# Substitutions in a minibinder against Cardinium TsaB

A lone tyrosine supplies the only aromatic ring in this helical site on TsaB, a tRNA threonylcarbamoyladenosine biosynthesis protein from Cardinium. Facing it is a 64-residue minibinder. All structures and binding changes here are computed predictions, not measurements.

Target sequence: MSLILSIETATAACSVALHHAGKLITHTELLIDRSHSEYLMPIIEDLLKNSHYDRKSLAAIAISSGPGSFTGLRIGTAVGKGLCYGLDIPLISVGTLEAMAYGMRPFVNGDTLLCPAIDARRNAIYTLIADQSGQIKRSTHVALLDSKVYRDALPGGPLLFFGDGVLKCKTLLMEHQNIHFIEQVVPSAIQIGYLAFAKFQQQLWENIASYTPYYLSQFQEK

Starting binder: DFYEKLIEVLIKAADNPEKHKENIKRLWDLFFKYGELKRNGTSEDFTLEDVKEEFEEVKKEVAQ

Structure prediction before any mutation:
């Protein structure tokens, strides 16, 4: 049995999804700016009830690891750990930006580089660069938008920036040829669950007791 | 509301989940009992007061 419940809380969008054998069964998504703590538990309950799967049939819990909202990630992590301990099943984590890039891969030409972008505080975004095959060309980082330094360091191929971070970076980047933008892409538990299935097959579990999400201070790597 | 209070206790318990393993299981049991009462209005085996009383007990134990 490979029934996976996935939880995405890294941004204002809040979602849960249920996958069986790597295929989406159902999902619930709230796109309004509301408290995750108020609605995450009810939407999990409704999802399990309406799918007619017994919660004891769950084989793993998957969560987005961030980057993103500190409060949102803390809530998703606590619910994910709690489910794992309550049901005695493993925890899987999936990078938020990696999942966003995964979901966009089918919709672009093979030479387009995928740059998922989440709004960060100050004048910055969280982003990465991946190709259509899923290879990470530039790992998750904070892009500072105060000057043209970030823009001038981008690779020369076609780039697609997508997500709520586009609102911050579009003005700086839109003067470049081969940079394109899609604003209305949010992180979703749907893509978390697809990537979590791959990790489930490889038994790549988190240590539930010590697991923490990617918080802002972790972006000083490289 | 009850879901918010439950999540607050769960966050605290998840900071040391091995210490609170049994109380985490009780929180999930209370989560599903509360959902049943909201759907049906009643239960044969427990009342809303039973759920709230056990929740306060779990909350106190997690705070220790």
């Amino acid at each position: 049995m490979s029934l996976i419940l996935s939880i995405e809380t890294a941004t204002a969008a809040c979602s849960v999804a249920l996958h069986h054998a790597g295929k989406l069964i159902t999902h619930t998504e709230l796109l309004i700016d509301r408290s995750h703590s108020e609605y995450l538990m009810p939407i999990i309950e409704d999802l399990l009830k309406n799918s007619h799967y017994d919660r004891k049939s769950l084989a793993a819990i998957a969560i987005s690891s961030g980057p993103g909202s500190f409060t949102g990630l803390r809530i998703g992590t606590a619910v994910g750990k709690g489910l794992c301990y309550g049901l005695d099943i493993p925890l899987i984590s999936v990078g938020t930006l990696e999942a966003m890039a995964y979901g966009m891969r089918p919709f672009v030409n093979g030479d387009t580089l995928l740059c998922p972008a989440i709004d960060a505080r100050r004048n910055a975004i969280y982003t990465l660069i991946a190709d259509q095959s899923g290879q990470i060309k530039r790992s998750t980082h904070v892009a500072l938008l105060d000057s043209k330094v970030y823009r001038d360091a981008l690779p020369g191929g076609p780039l697609l920036f997508f997500g709520d971070g586009v609102l911050k970076c579009k003005t700086l980047l839109m003067e470049h040829q081969n940079i394109h933008f899609i604003e209305q892409v949010v992180p979703s538990a749907i893509q978390i669950g697809y990537l979590a299935f791959a990790k489930f097959q490889q038994q790549l579990w988190e240590n539930i007791a010590s697991y923490t999400p990617y918080y802002l201070s972790q972006f000083q790597e490289k | 509301d009850f879901y918010e209070k439950l999540i607050e206790v769960l966050i605290k318990a998840a900071d040391n989940p091995e210490k609170h393993k049994e109380n985490i299981k009780r929180l999930w049991d209370l989560f599903f009992k509360y959902g049943e009462l909201k759907r049906n209005g009643t239960s044969e085996d427990f009342t809303l007061e039973d759920v709230k009383e056990e929740f306060e007990e779990v909350k106190k134990e997690v705070a220790q």

Every substitution is in the binder. Each mutant is made from the best design so far and compared with it, and substitutions carry forward only where stated.

## p.Leu10Trp and p.Glu18Tyr

Q: Leu10, in the binder's first helix, rests against target Ala78 and Val79, while loop residue Glu18 hydrogen-bonds to target Tyr85. How does predicted affinity change with p.Leu10Trp and p.Glu18Tyr?

A: Predicted affinity falls, and the binder cannot be placed reliably. Tryptophan may be too bulky here, but neither substitution is tested alone.

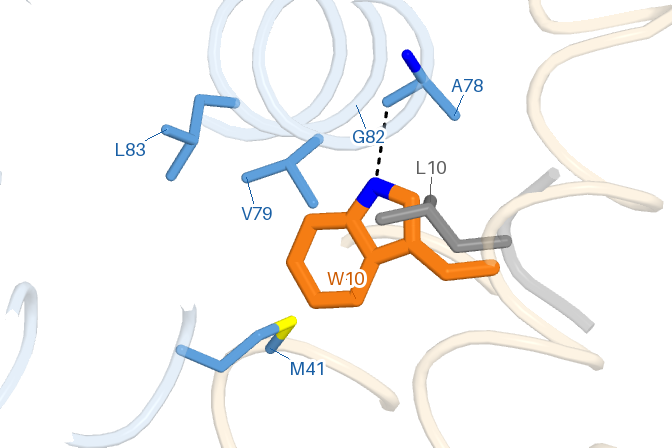
Binder p.Leu10Trp, with the old side chain gray, the new one orange, and target Met41, Ala78, Val79, Gly82 and Leu83 blue. The close-ups each come from a single predicted structure, whose polar contacts are dashed; the text counts only contacts that most of the models share.

## p.Ile7Met and p.Ile11Val

Q: In the first helix, Ile7 touches target Ser37, Met41 and Ile75, and Ile11 touches target Arg74 and Ala78. Do p.Ile7Met and p.Ile11Val tend to improve or spoil predicted binding?

A: They improve it, and both carry forward. Met7 keeps the old contacts and adds target Val79, while Val11 meets target Ile75 and Ala78. Binder Tyr3 loses target Met41. Flexible methionine probably reaches further into the hydrophobic patch.

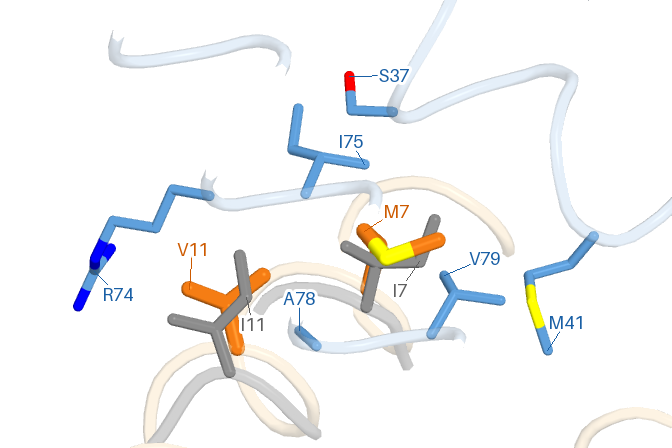
Binder p.Ile7Met and p.Ile11Val with target Ser37, Met41, Arg74, Ile75, Ala78 and Val79.

## p.Lys21Leu

Q: Lys21, in the second helix, lies against target Tyr85. Does p.Lys21Leu leave predicted binding intact?

A: No, it impairs predicted binding. Leucine still touches the tyrosine, so the contacts do not explain the loss.

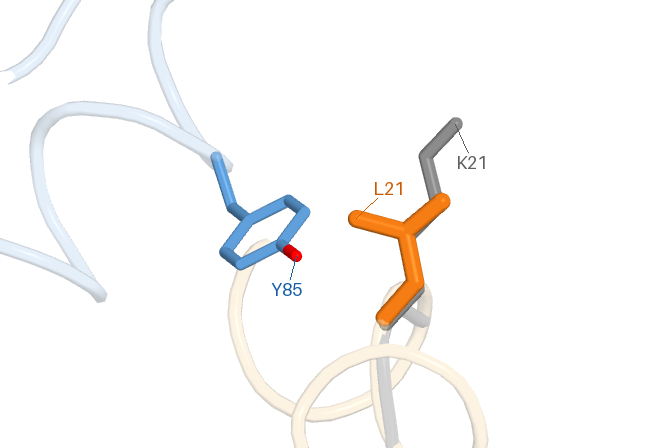
Binder p.Lys21Leu with target Tyr85.

## p.Met7Ile

Q: Met7 spans target Ser37, Met41, Ile75 and Val79. What happens to predicted affinity with the reversal p.Met7Ile?

A: It falls. Isoleucine misses target Val79, supporting the idea that methionine's reach matters.

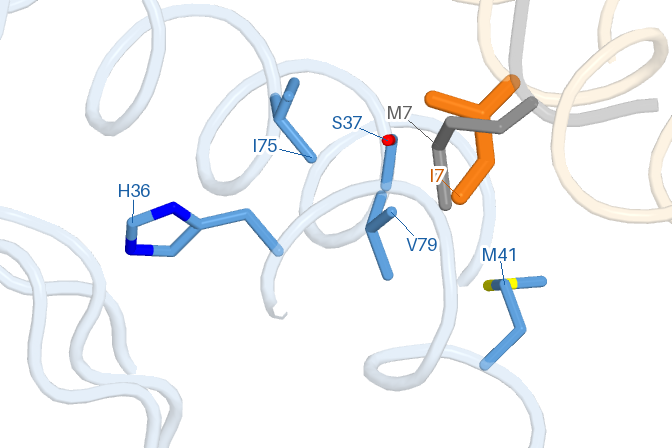
Binder p.Met7Ile with target Ser37, Met41, Ile75 and Val79.

## p.Glu4Asn and p.Ala14Glu

Q: In the first helix, Glu4 sits near the like charge of target Glu38, and Ala14 touches target Ala78. Would p.Glu4Asn and p.Ala14Glu improve or spoil modelled binding?

A: They spoil it badly. Asn4 only grazes target Ser37 and Glu38. Glu14 gains a salt bridge to target Lys81, but binder Val11 and Pro17 lose target Ile75 and Ala209, respectively. A larger residue at 14 may unseat the helix, though either substitution could be responsible.

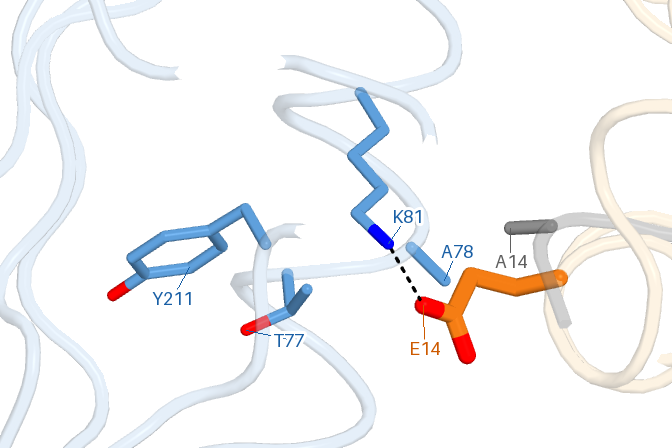
Binder p.Ala14Glu with target Thr77, Ala78, Lys81 and Tyr211.

## p.Leu10Arg

Q: Leu10 sits against target Ala78 and Val79. Does predicted binding stay intact with p.Leu10Arg?

A: No, it is severely impaired, and no dependable arrangement emerges. This nonpolar patch probably accommodates a long, charged side chain poorly.

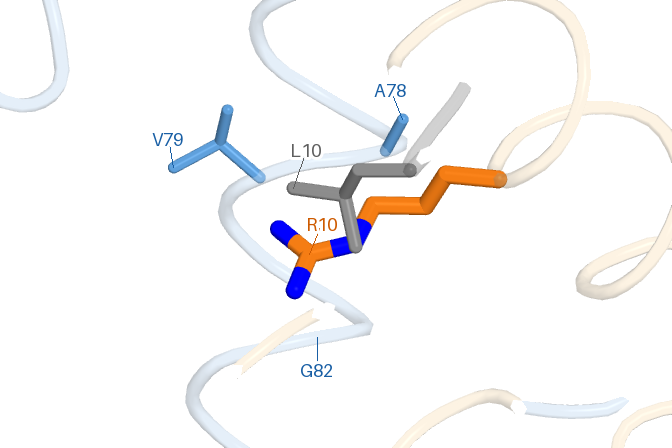
Binder p.Leu10Arg with target Ala78, Val79 and Gly82.

## p.Met7Ile and p.Asp15Glu

Q: Met7 reaches target Val79, and Asp15, further along the same helix, forms a salt bridge with target Arg74. How does predicted affinity respond to p.Met7Ile and p.Asp15Glu?

A: It falls. Glu15 keeps the bridge, but Ile7 loses target Val79 and binder Val11 loses target Ile75. Since p.Met7Ile is unfavorable alone, glutamate need not be the cause.

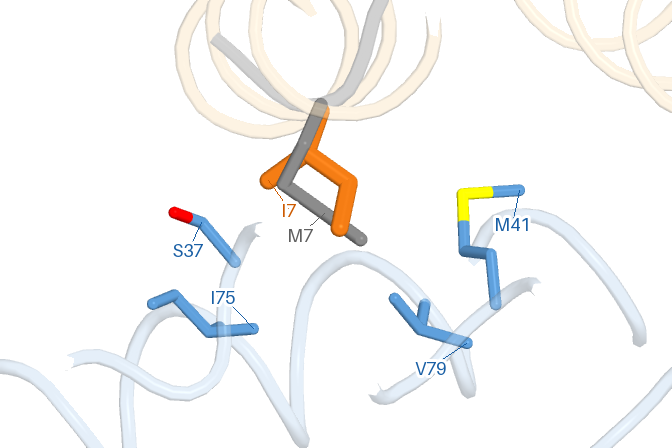
Binder p.Met7Ile with target Ser37, Met41, Ile75 and Val79.

## p.Ala14Phe

Q: Ala14 faces target Ala78. Is p.Ala14Phe expected to improve or spoil binding?

A: It is expected to spoil it greatly, and the binder's placement becomes uncertain. Together with the glutamate mutant, this suggests little spare room at position 14.

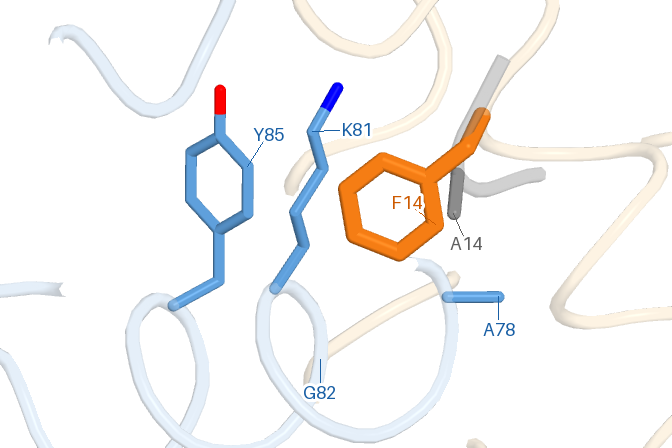
Binder p.Ala14Phe with target Ala78, Lys81, Gly82 and Tyr85.

## p.Phe31Ile and p.Arg39Gln

Q: In the second helix, Phe31 touches target Met41, and Arg39 pairs with target Glu45 near the target's positive Lys49. Do p.Phe31Ile and p.Arg39Gln leave predicted binding intact?

A: No, they weaken it sharply. Ile31 retains target Met41, and Gln39 hydrogen-bonds to target Lys49, but binder Leu10 and Val11 lose target Val79 and Ile75, respectively. Losing the ring, the salt bridge or both may shift the binder.

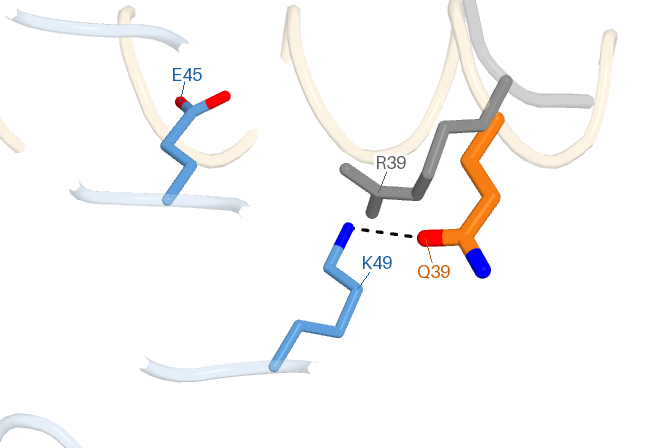
Binder p.Arg39Gln with target Glu45 and Lys49.

## p.Asp1Arg and p.Phe31Tyr

Q: Asp1, at the binder's tip, touches the similarly charged target Glu38, and Phe31 meets target Met41. What do p.Asp1Arg and p.Phe31Tyr do to predicted affinity?

A: It falls steeply. Arg1 finds no lasting partner, while Tyr31 hydrogen-bonds to the target backbone at Met41 and Glu45. Burying a hydroxyl may cost more than those bonds repay, but its effect is not isolated.

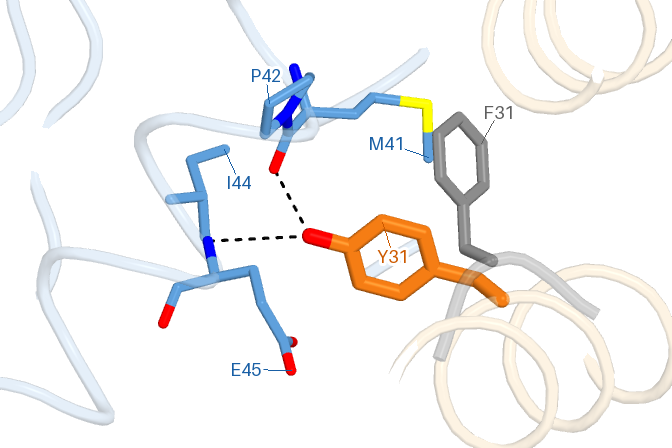
Binder p.Phe31Tyr with target Met41, Pro42, Ile44 and Glu45.

## p.Met7His

Q: Met7 lies across target Ser37, Met41, Ile75 and Val79. Does p.Met7His tend to help or harm predicted binding?

A: It harms it greatly, leaving no trustworthy model of the complex. A rigid, polar ring is probably a poor replacement for a flexible, nonpolar chain.

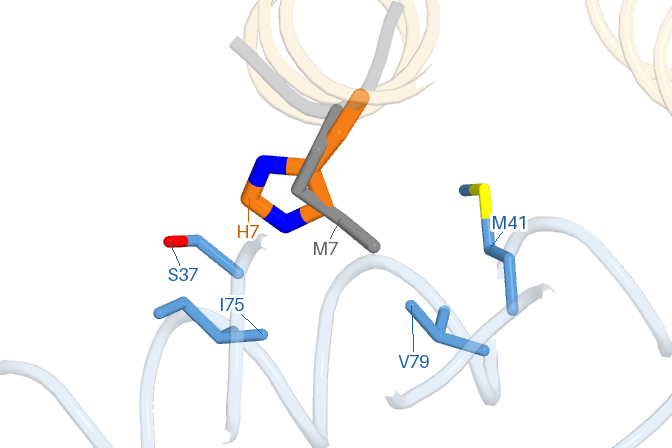
Binder p.Met7His with target Ser37, Met41, Ile75 and Val79.

## p.Arg39Tyr

Q: Arg39 forms a salt bridge with target Glu45, close to target Lys49. Does p.Arg39Tyr preserve modelled binding?

A: No, it impairs it. Tyr39 leans on target Glu45 and Lys49 and hydrogen-bonds to target Asp46, which apparently does not make up for the salt bridge.

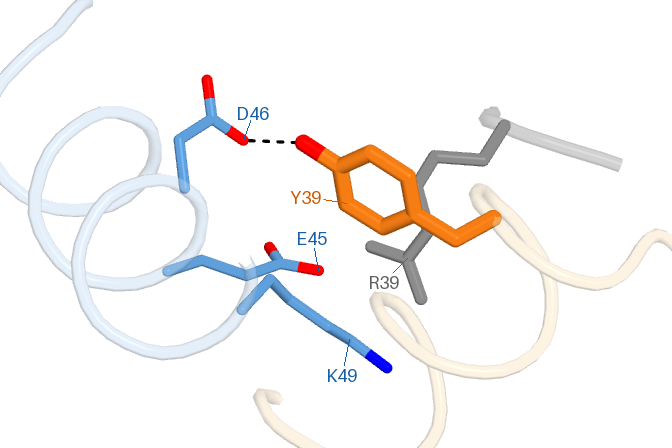
Binder p.Arg39Tyr with target Glu45, Asp46 and Lys49.

## p.Pro17Ala

Q: Pro17, in the loop between the first two helices, touches target Tyr85 and Ala209. How does predicted affinity change with p.Pro17Ala?

A: Predicted affinity rises, and this becomes the best design so far. Alanine has the same partners, so contacts offer no explanation. Removing proline's backbone constraint may let the loop settle.

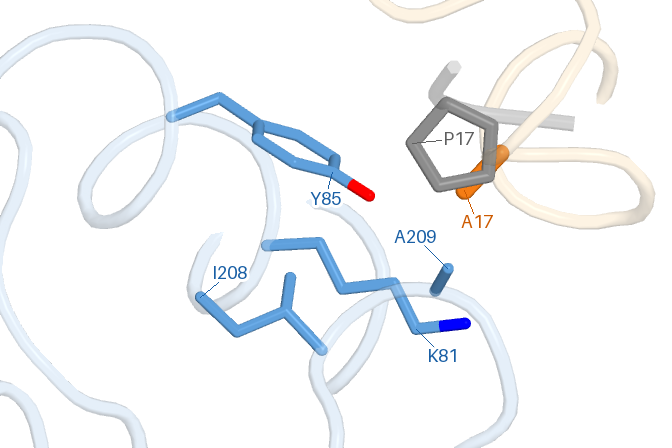
Binder p.Pro17Ala with target Lys81, Tyr85, Ile208 and Ala209.

## p.Asp1Leu and p.Asp15Ser

Q: Asp1 lies near target Glu38, and Asp15 pairs with target Arg74. Would p.Asp1Leu and p.Asp15Ser improve or spoil predicted binding?

A: They spoil it badly. Leu1 touches target Glu38 and binder Leu6 gains target Met41, but Ser15 has no consistent partner. The missing salt bridge is a likely cause, although position 1 may contribute.

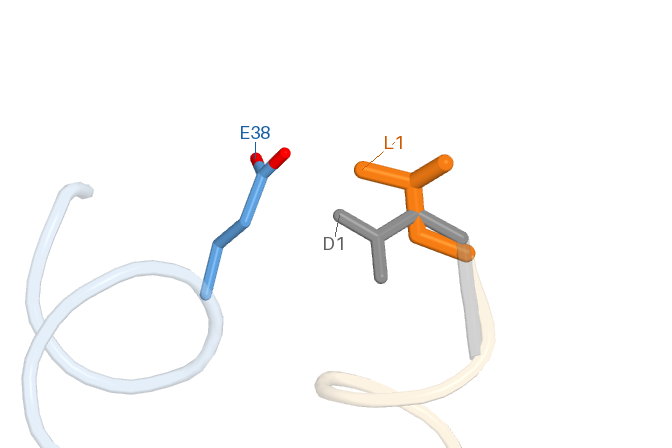
Binder p.Asp1Leu with target Glu38.

## p.Trp28Ile

Q: Trp28, in the second helix, covers target Gly82 and Leu83. Does p.Trp28Ile leave predicted binding intact?

A: Yes, and it improves it greatly, so the substitution carries forward. Ile28 touches only target Gly82, but binder Phe32 now reaches target Met41 and Glu45. The smaller side chain probably lets the helix sit closer.

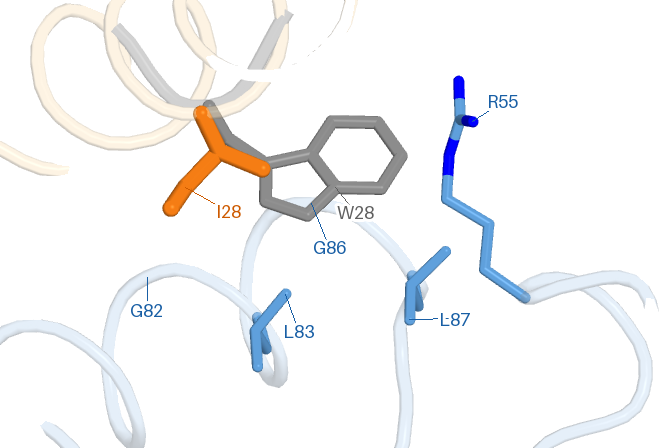
Binder p.Trp28Ile with target Arg55, Gly82, Leu83, Gly86 and Leu87.

## p.Val11Gln and p.Gly35His

Q: Val11 contacts target Arg74, Ile75 and Ala78, while Gly35, in the second helix, just brushes target Glu45. What change in predicted affinity follows p.Val11Gln and p.Gly35His?

A: It falls. Gln11 adds a hydrogen bond to target Arg74, and His35 meets target Pro42, Glu45 and Asp46. However, binder Arg39 loses its salt bridge. Histidine may displace it, though the two substitutions cannot be separated.

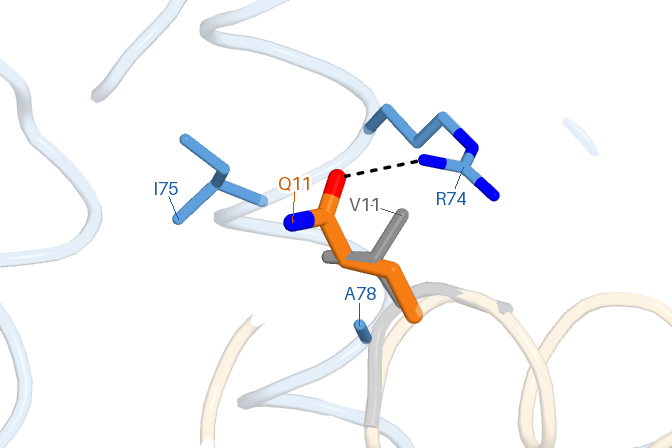
Binder p.Val11Gln with target Arg74, Ile75 and Ala78.

## p.Arg39Asp

Q: Arg39 pairs with target Glu45 and touches target Lys49. Does p.Arg39Asp tend to improve or spoil predicted binding?

A: It seems to do neither, and arginine stays. Asp39 forms a salt bridge with target Lys49, though near the target's negative Asp46. Binder Tyr3 gains a hydrogen bond to target Glu45, and binder Ile28 reaches target Leu83. One salt bridge plausibly replaces the other.

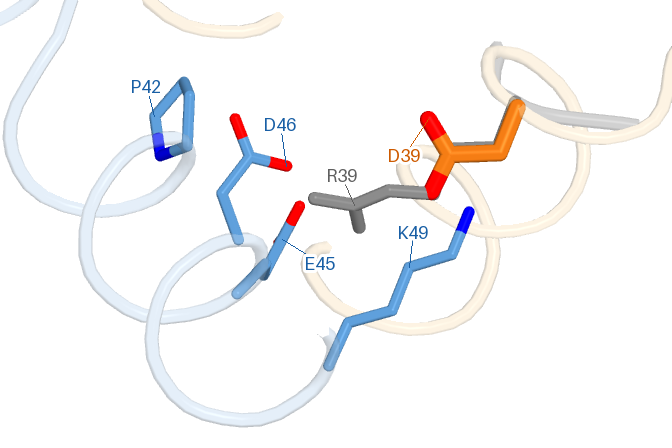
Binder p.Arg39Asp with target Pro42, Glu45, Asp46 and Lys49.

## p.Ala17Trp and p.Ile28Ser

Q: Ala17 touches target Tyr85 and Ala209, and Ile28 rests on target Gly82. Do p.Ala17Trp and p.Ile28Ser leave predicted binding intact?

A: No, they impair it. Trp17 adds target Lys81 and Ile208, and Ser28 hydrogen-bonds to the backbone of target Gly82. Binder Tyr3 and Met7 gain contacts, but binder Ile24 loses target Gly82 and Tyr85, and binder Phe32 loses target Met41. Either substitution might tilt the second helix away.

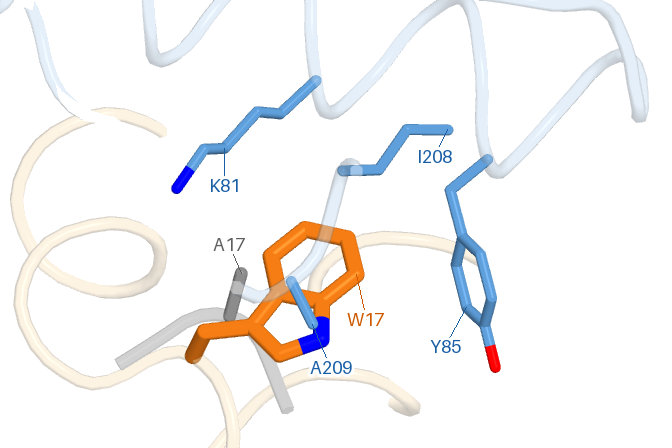
Binder p.Ala17Trp with target Lys81, Tyr85, Ile208 and Ala209.

## The combined design: p.Ile7Met, p.Ile11Val, p.Pro17Ala and p.Trp28Ile

The best design overall carries these four substitutions. Its predicted binding is far better than that of the starting binder, and its interface is modelled with confidence.

Final binder: DFYEKLMEVLVKAADNAEKHKENIKRLIDLFFKYGELKRNGTSEDFTLEDVKEEFEEVKKEVAQ

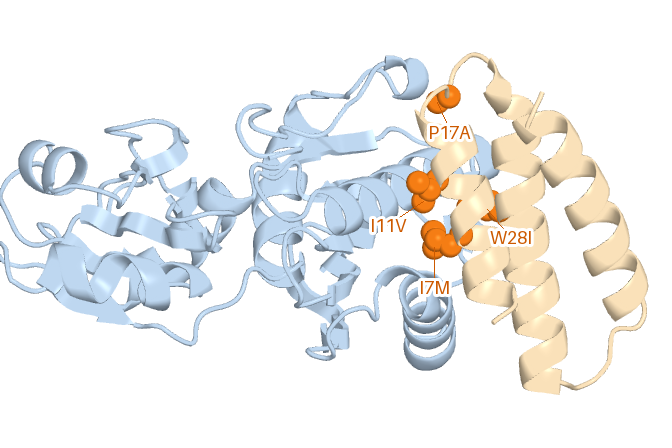
The whole final complex, with the target pale blue, the binder pale orange and side chains that differ from the start as orange spheres.

## What TsaB wants from a binder

The predictions favor a well-fitted nonpolar face against target Ile75, Ala78 and Val79: flexible methionine at binder position 7, leucine at 10 and small alanine at 14. Valine fits at 11, although its own contribution is untested. Around target Gly82 and Tyr85, they favor alanine over proline at binder position 17 and, strongly, isoleucine over tryptophan at 28, with binder Lys21 and Ile24 retained. Binder Phe31 and Phe32 cover target Met41.

At the edges, the predictions favor salt bridges: an acidic residue at binder position 15 for target Arg74, and at 39 either arginine for target Glu45 or aspartate for target Lys49.

They disfavor histidine or isoleucine at binder position 7, bulky or charged replacements at 10 and 14, leucine at 21 and tyrosine at 39. Extra contacts alone are a poor guide, since several mutants gain hydrogen bonds while losing predicted affinity.